The target is the small ribosomal subunit protein eS24 from Candidatus Methanollivieraceae, possibly a single domain of it: MNIEILEKRKNGLLGREEIRFRVEHDGATPKREEVVKKLVSILGAEEKLLILDSLKTGHGKREAMGYAKIYDDEETLKDVERIKEEGKDDVNK
The binder is a nanobody, and we start from this sequence: QVQLQESGGGLVQPGGSLRLSCAASGRFSSSDPMSWFRQAPGKEREFVAVARRGNRRAFYADSVQGRFTVSRDDAKNTVYLQMNSLKPEDTAVYYCAIVELRRDDALIFYWGQGTQVTVSS

This is the structural model for those sequences.
């Protein structure tokens, strides 16, 4: 499995880096855990600060397109990701 | 809905200081970042600083780093911007904003009315 980083963008408002990448693979779609471990190694990141947001494969292709987020710290990650998990209407607390 | 009211703007000499305040009311999450933006005449609105719940991590534009300090009082739903060593290029209308992250990753900005800061001899 090979990973190519396509884009890194700093989002200061949300306290994170936003990573777009491509995965080349030999067989079945890679497990998300395996992709996460490879990403943290390539980027020099801490696994606890990385969220793999999406990993999408094309029909019959040996590649997947991914989106990951690396937060500045664990508290920022909890604040931002908890909002996404808790609300059906995020204007309500 | 969210309502934001800025205060503390005014006229100050270069090298001077001002403290801006922004009180938030209405329906919003305490986890939403509270931020400051500014807009100089003829320019686009630009990011200045953002404060997070508990004052755990702040982020600043390069142009104000080391001179401005953002903080928030979570109990009062108020964000502050302490502006030191002010320069003429800091002259702008300063806007407070709450940034809401929607479940679909869309960002929703709730803006205040703005407060004028003028730095002039």

Numbers run sequentially along each chain, so they are not standard antibody numbering. The site we are looking at combines a helix, some strands and the loops between them. The helix runs through Glu75, Thr76, Asp79, Val80, Glu81, Arg82, Ile83, Lys84 and Glu85, so it mixes acids, bases and a few greasy side chains. Beside it lie Leu13 and Leu14 in a loop, strand residues including Arg16, Glu18, Asp53, Tyr67 and Lys69, and a second loop from Gly87 to Asp90. Everything described here, structures and effects alike, comes from a structural model; it is plausible, but no experiment has checked it.

We begin in CDR2, with phenylalanine 59 to leucine. In the starting design the model finds no dependable placement on the target, so Phe59 has no contacts we can trust. With the substitution, predicted binding is far stronger, and this variant becomes the reference. Leu59 now lies lightly against the target's Gly12, Leu13, Leu14 and Gly15. A smaller apolar side chain probably suits this loop better, though such light contacts hardly account for so large a change.

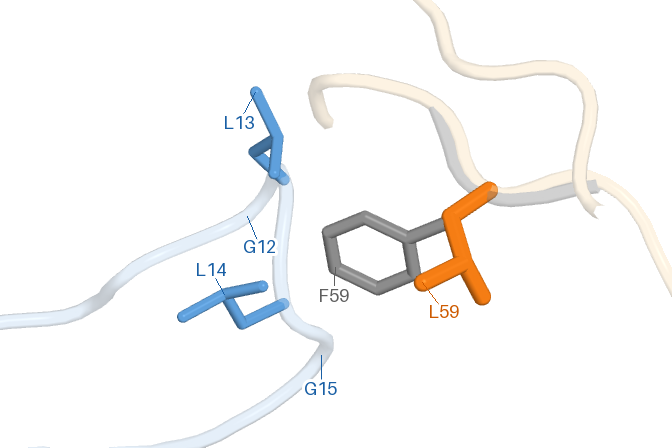
Phenylalanine 59 to leucine, with the old side chain in gray, the new one in orange and target residues Gly12, Leu13, Leu14 and Gly15 in blue; the old binder is laid onto the new pose. Dashes in these pictures mark polar contacts in a single prediction; the discussion ignores those that don't recur across predictions.

Next is CDR3, and glutamate 100 to arginine. Glu100 has no lasting contact with the target in the reference. Predicted binding is essentially unchanged, and the reference stays. Arg100 rests against the target's Lys88, while the binder's Leu101 loses its packing on Val80. Placing one positive charge beside another is unlikely to help, which may be why the new contact brings no benefit.

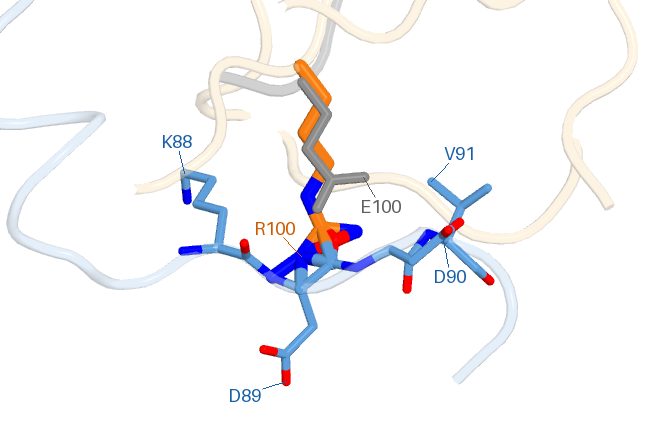
Glutamate 100 to arginine, with target residues Lys88, Asp89, Asp90 and Val91.

Back in CDR2, we take arginine 56 to aspartate. Arg56 packs against the target's Glu75 and Asp79 and forms a salt bridge with Asp79, although Arg82, another positive charge, is close by. Predicted binding is weaker, so the reference is kept. Asp56 holds no steady contact. Nearby, the binder's Arg52 loses a salt bridge to Glu75 and a hydrogen bond to Thr76. Arg57 picks up a salt bridge to Glu75 and packing on Asp79, and Arg103 pairs with Glu85. The likely problem is charge: an acid cannot form a salt bridge with the target's acids.

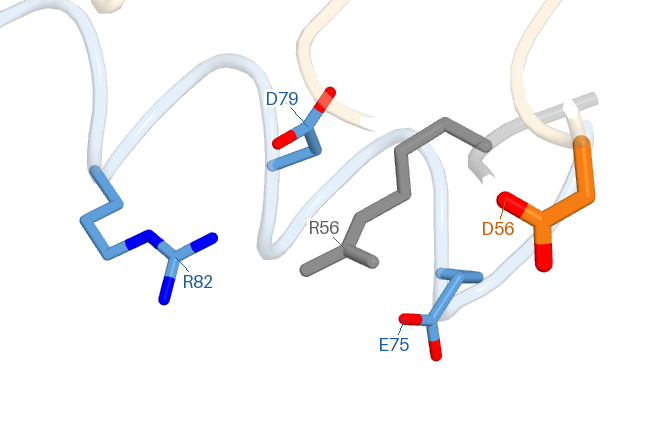
Arginine 56 to aspartate, with target residues Glu75, Asp79 and Arg82.

The next variant carries two substitutions, phenylalanine 28 to tryptophan in CDR1 and leucine 101 to tryptophan in CDR3. Phe28 only brushes the target's Val91 and Asn92, whereas Leu101 packs on Val80, Ile83 and Lys84. Predicted binding is far weaker, and the reference stands. The model no longer settles on a placement, so there are no new contacts to read. Tryptophan's bulk may be hard to fit at one or both positions, but the pair cannot tell us which.

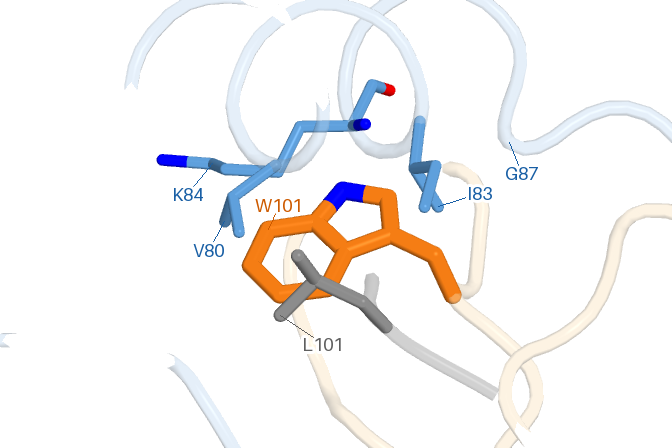
Leucine 101 to tryptophan, the variant laid onto the earlier design's pose, with target residues Val80, Ile83, Lys84 and Gly87.

Now phenylalanine 28 to isoleucine, by itself. The old residue is the same Phe28, brushing Val91 and Asn92. Predicted binding barely moves, and the reference does not change. Ile28 has no steady contact, while the binder's Arg52 pairs with Asp79, Arg57 pairs with Glu75 and Arg103 packs on Gly87. Since Phe28 contributes so little contact, losing its aromatic ring probably costs little.

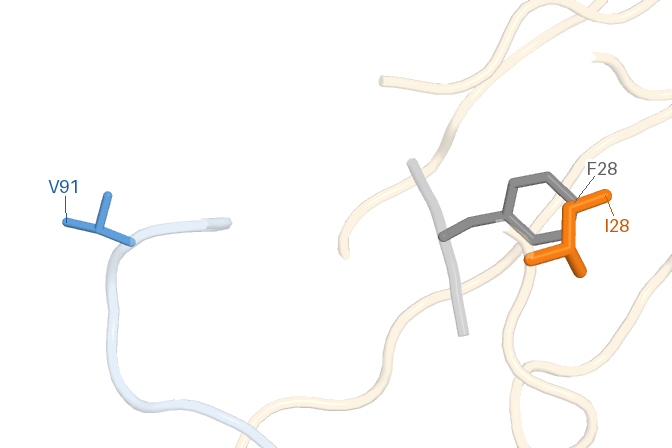
Phenylalanine 28 to isoleucine, with target residue Val91.

We move to arginine 52 to phenylalanine, in CDR2. In the reference, Arg52 makes a salt bridge with the target's Glu75 and a hydrogen bond to Thr76. Predicted binding is stronger, and this variant becomes the new reference. Phe52 packs on Asp79, Val80 and Ile83. Around it, Arg57 takes up both packing and a salt bridge with Glu75, Leu59 packs on Leu14, and Arg53 no longer sits near the like charge of Arg82. An aromatic side chain probably makes better use of the apolar Val80 and Ile83, while Arg57 keeps Glu75 paired.

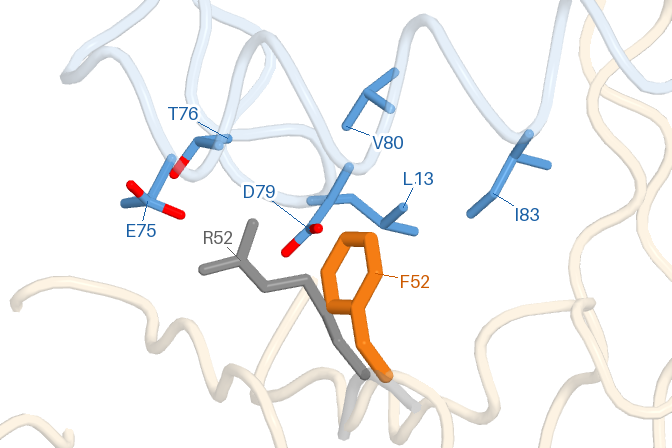
Arginine 52 to phenylalanine, with target residues Leu13, Glu75, Thr76, Asp79, Val80 and Ile83.

In CDR1, serine 35 to glycine. Ser35 makes only slight contact with the target's Leu13. Predicted binding is weaker, and the reference stays put. Gly35 has no steady contact at all. The loss of one faint touch does not really explain the result.

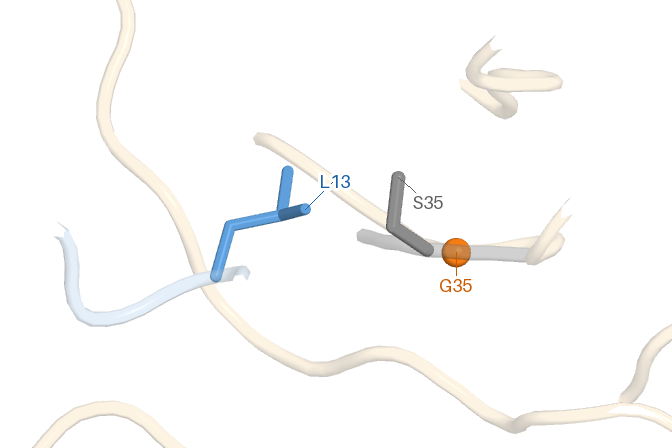
Serine 35 to glycine, with target residue Leu13.

Arginine 53 to leucine comes next, again in CDR2. Arg53 has no steady target contact in the current reference. Predicted binding stays about level, and nothing is carried forward. Leu53 packs on Asp79 and Ile83, and Arg57 adds packing on Asp79. In exchange, Pro33 loses its packing on Ile83, and both Phe52 and Arg56 lose theirs on Asp79. The gains and losses may simply cancel.

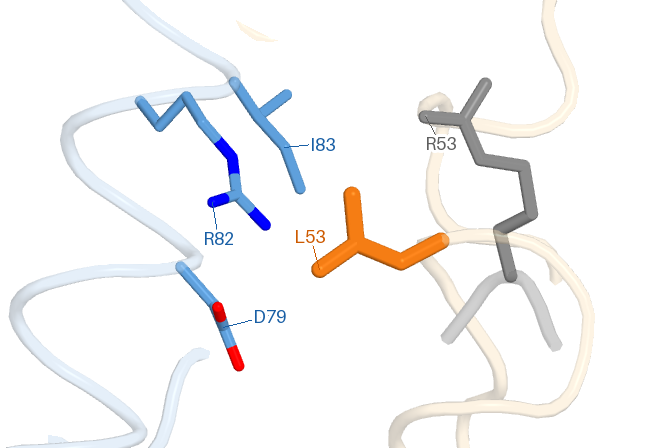
Arginine 53 to leucine, with target residues Asp79, Arg82 and Ile83.

Another pair follows: valine 50 to isoleucine and arginine 56 to lysine, both in CDR2. Val50 packs on the target's Leu13; Arg56 packs on and salt-bridges Asp79, with Arg82 nearby. Predicted binding is far weaker, so the reference holds. Ile50 still packs on Leu13, but Lys56 keeps only the unfavorable closeness to Arg82, and Arg57 loses its salt bridge to Glu75. The lost charge pairs likely contribute, though the two substitutions are not separated.

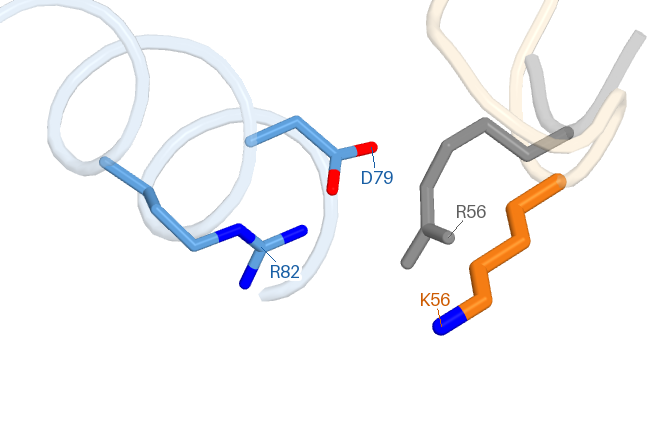
Arginine 56 to lysine, with target residues Asp79 and Arg82.

Then proline 33 to valine in CDR1, together with leucine 101 to glutamate in CDR3. Pro33 packs on Ile83, and Leu101 packs on Val80 and Lys84. Predicted binding is far weaker, and the reference remains. Again the model offers no reliable placement. A charged residue facing Val80 is a plausible culprit, but the proline change cannot be excluded.

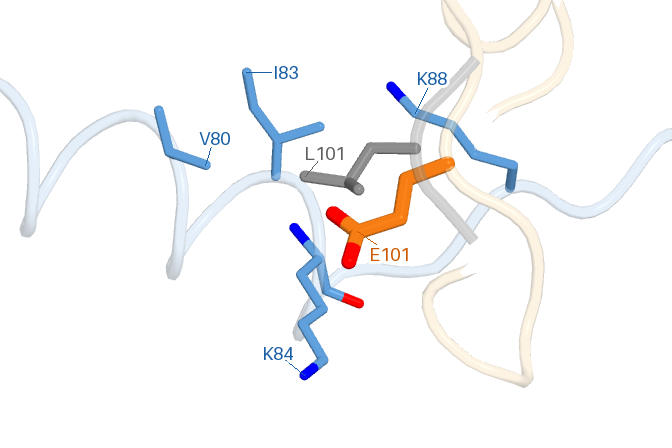
Leucine 101 to glutamate, the variant laid onto the earlier design's pose, with target residues Val80, Ile83, Lys84 and Lys88.

Deeper into CDR3, aspartate 105 to asparagine. Asp105 is busy: it forms salt bridges with the target's Arg16, Lys69 and Lys84, hydrogen-bonds to Tyr67, and packs on Tyr67 and Lys69. It also sits near the like charges of Glu18, Asp53 and Glu81. Predicted binding is weaker, and the reference is unchanged. Asn105 hydrogen-bonds to Asp53 and Lys84 and still packs on Tyr67. Elsewhere, Leu101 trades Val80 for Leu14, and Glu100 loses its packing on Lys88. Asparagine has no charge, so the salt bridges are gone, which probably matters most.

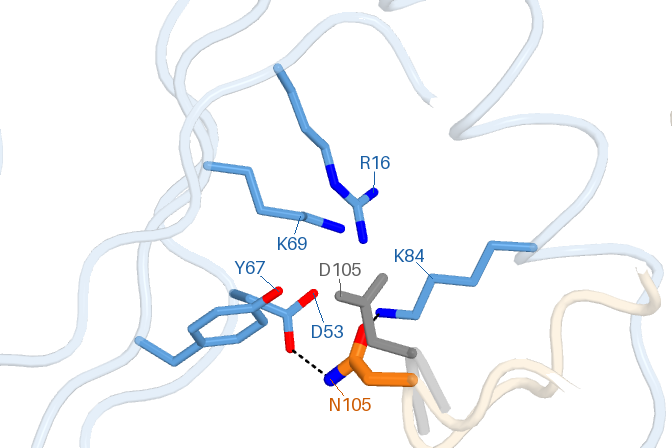
Aspartate 105 to asparagine, with target residues Arg16, Asp53, Tyr67, Lys69 and Lys84.

Nearby is leucine 107 to tyrosine. Leu107 packs on the target's Leu14. Predicted binding is weaker, and we keep the reference. Tyr107 still packs on Leu14 and adds a hydrogen bond to Asn11. But Leu101 gives up Val80 and Lys84 for Leu14, and Glu100 loses Lys88. The bulkier side chain may disturb its neighbors by more than the new hydrogen bond repays.

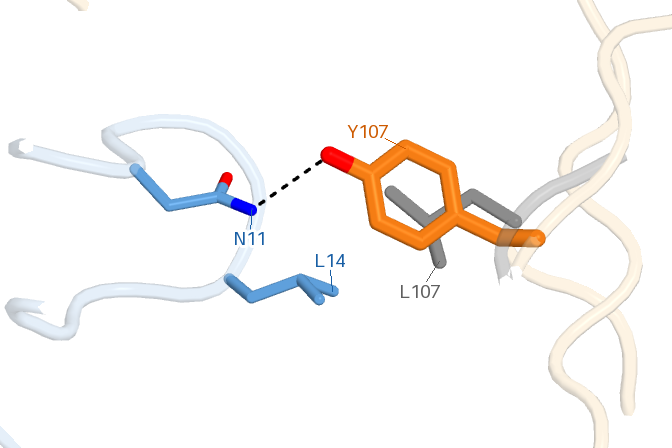
Leucine 107 to tyrosine, with target residues Asn11 and Leu14.

The next variant joins arginine 56 to tryptophan, in CDR2, with leucine 101 to alanine, in CDR3. Arg56 has its packing and salt bridge with Asp79, near Arg82; Leu101 packs on Val80 and Lys84. Predicted binding is far weaker, and the reference stays. No trustworthy placement emerges. Tryptophan cannot form the salt bridge, and alanine offers little surface for packing; either or both could be responsible.

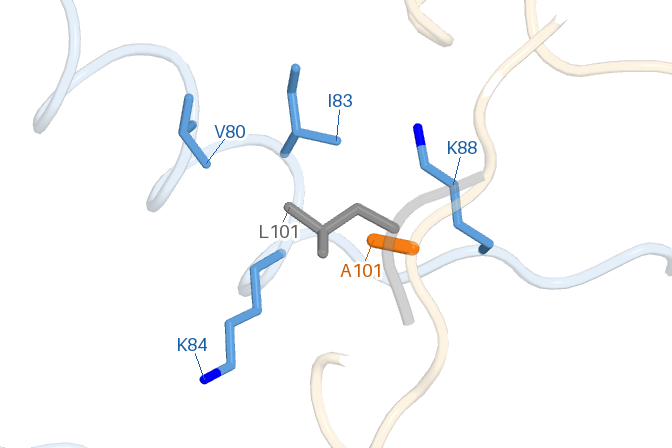
Leucine 101 to alanine, the variant laid onto the earlier design's pose, with target residues Val80, Ile83, Lys84 and Lys88.

We return to position 105, with aspartate to glutamate. The old residue has the same contacts as before: salt bridges to Arg16, Lys69 and Lys84, and contacts with Tyr67. Predicted binding is far weaker, and the substitution is not carried forward. Glu105 packs on Tyr67, makes a hydrogen bond to Arg20 through its own backbone, and lies near the like charge of Asp53, with no salt bridge left. Arg57 gains packing on Asp79, but Leu59 loses Leu14 and Leu101 loses Val80. The charge is the same, so the extra length is the likely trouble.

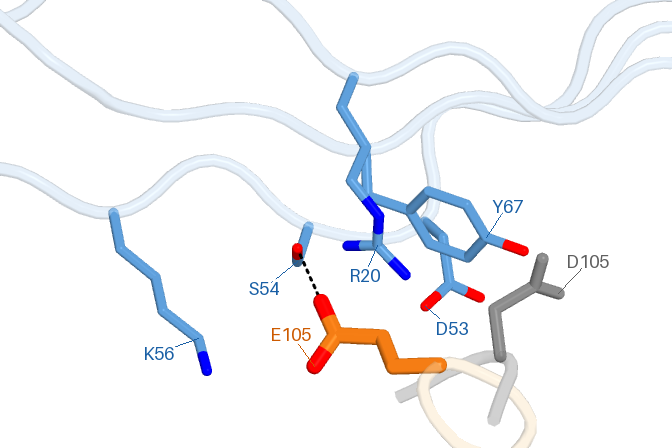
Aspartate 105 to glutamate, the old binder laid onto the new pose, with target residues Arg20, Asp53, Ser54, Lys56 and Tyr67.

At the same position, aspartate 105 to tyrosine. Once more, it is the salt bridges to Arg16, Lys69 and Lys84 that are at stake. Predicted binding is far weaker, leaving the reference in place. The model gives no dependable placement for Tyr105. A bulky, uncharged ring cannot replace the acid's salt bridges, which fits the result.

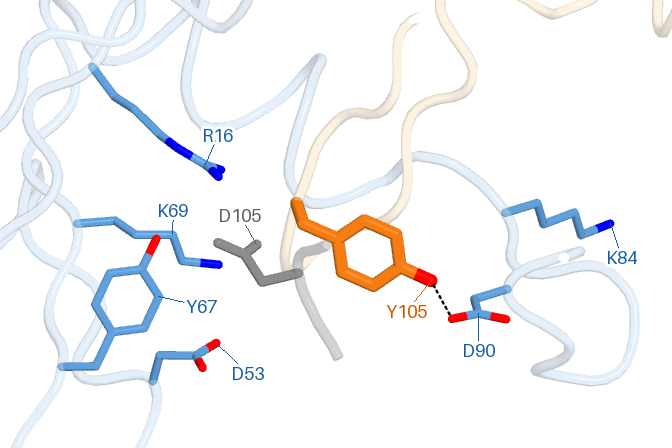
Aspartate 105 to tyrosine, with target residues Arg16, Asp53, Tyr67, Lys69, Lys84 and Asp90.

Back to position 52, now phenylalanine to valine. Phe52 packs on Asp79, Val80 and Ile83. Predicted binding is weaker, and the reference keeps its phenylalanine. Val52 has no steady contact, and three neighbors lose packing as well: Pro33 on Ile83, Arg56 on Asp79 and Leu59 on Leu14. Valine is apolar too, but probably too small to reach the helix.

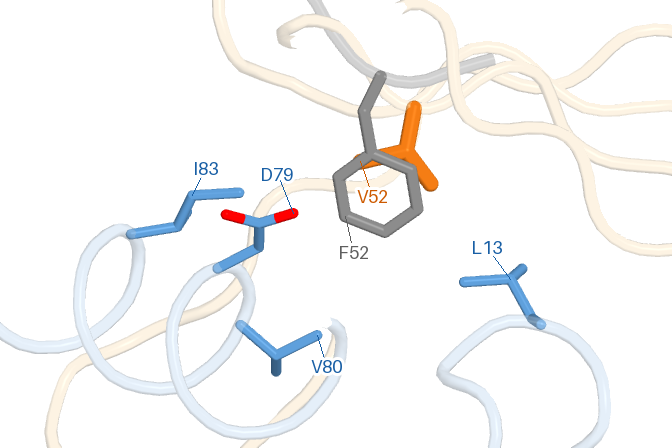
Phenylalanine 52 to valine, with target residues Leu13, Asp79, Val80 and Ile83.

In CDR1, serine 29 to aspartate. Ser29 just touches the target's Lys88. Predicted binding is about the same, and the reference does not move. Asp29 has no steady contact. Arg103, however, gains a salt bridge with Asp89, a side-chain hydrogen bond to the backbone of Gly87 and a backbone-to-backbone hydrogen bond with Lys88, while Glu100 loses its packing on Lys88. Why these additions bring no net gain is not clear from the contacts.

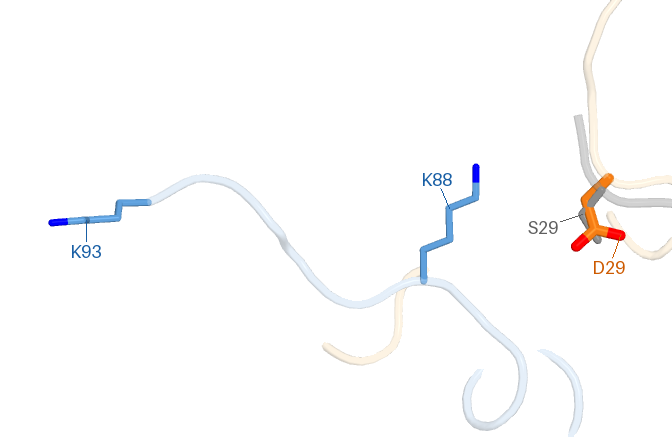
Serine 29 to aspartate, with target residues Lys88 and Lys93.

Now proline 33 to leucine in CDR1, with arginine 103 to tyrosine in CDR3. Pro33 packs on Ile83, and Arg103 packs on Gly87. Predicted binding is stronger, and this double variant becomes the reference. Leu33 still packs on Ile83, joined there by Asp32. Tyr103 packs on Glu85 and hydrogen-bonds to Lys84 through its backbone. Asp105 swaps its salt bridge with Lys84 for packing, and Glu100 loses Lys88. The added apolar and aromatic surface may help, but we cannot divide the credit.

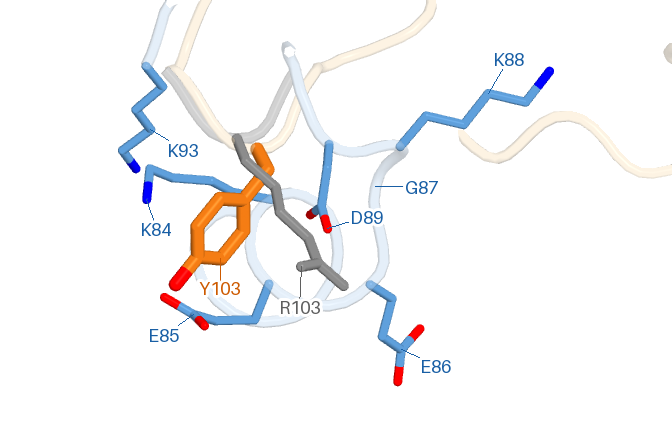
Arginine 103 to tyrosine, with target residues Lys84, Glu85, Glu86, Gly87, Lys88, Asp89 and Lys93.

Against this reference, arginine 53 to leucine is tried again. Arg53 has no steady target contact. Predicted binding is about level, and the reference stays. Leu53 has no steady contact either, which fits a position that matters little.

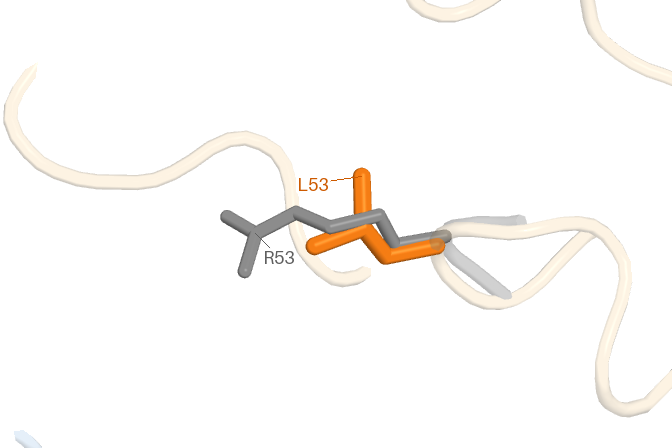
Arginine 53 to leucine, with no target residue close enough to be drawn.

The best design overall is therefore the double variant with Leu33 and Tyr103, which also carries Phe52 and Leu59. Its predicted binding is far stronger than the starting design's, and its modelled interface is well defined: QVQLQESGGGLVQPGGSLRLSCAASGRFSSSDLMSWFRQAPGKEREFVAVAFRGNRRALYADSVQGRFTVSRDDAKNTVYLQMNSLKPEDTAVYYCAIVELRYDDALIFYWGQGTQVTVSS

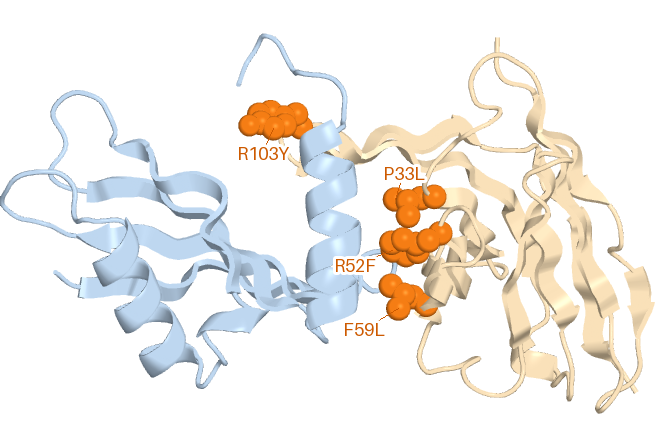
The whole final complex, with the target in pale blue, the binder in pale orange and the side chains that differ from the start as orange spheres.

So what does this target want from a binder? The predictions favor a short acid at 105, facing Arg16, Lys69 and Tyr67: losing the charge, lengthening the side chain or replacing it with an aromatic all weaken predicted binding. They favor a large aromatic at 52, against Val80 and Ile83, over either arginine or valine. Leucine is preferred to phenylalanine at 59 and to tyrosine at 107, both beside Leu14.

At 56, arginine pairs with Asp79. Aspartate does worse there on its own; lysine and tryptophan also accompany losses, but only in double variants. Leucine 101 packs on Val80, Ile83 and Lys84, and every variant that replaces it fares far worse, though always with a second substitution. Leucine 33 and tyrosine 103 are favored as a pair. Serine is preferred to glycine at 35, for reasons the contacts leave open.

Positions 28, 29, 53 and 100 look more forgiving, at least for the single substitutions tried. What to avoid, then, is an acid facing Glu75 and Asp79, the loss of the short acid beside Arg16 and Lys69, and a small side chain at 52.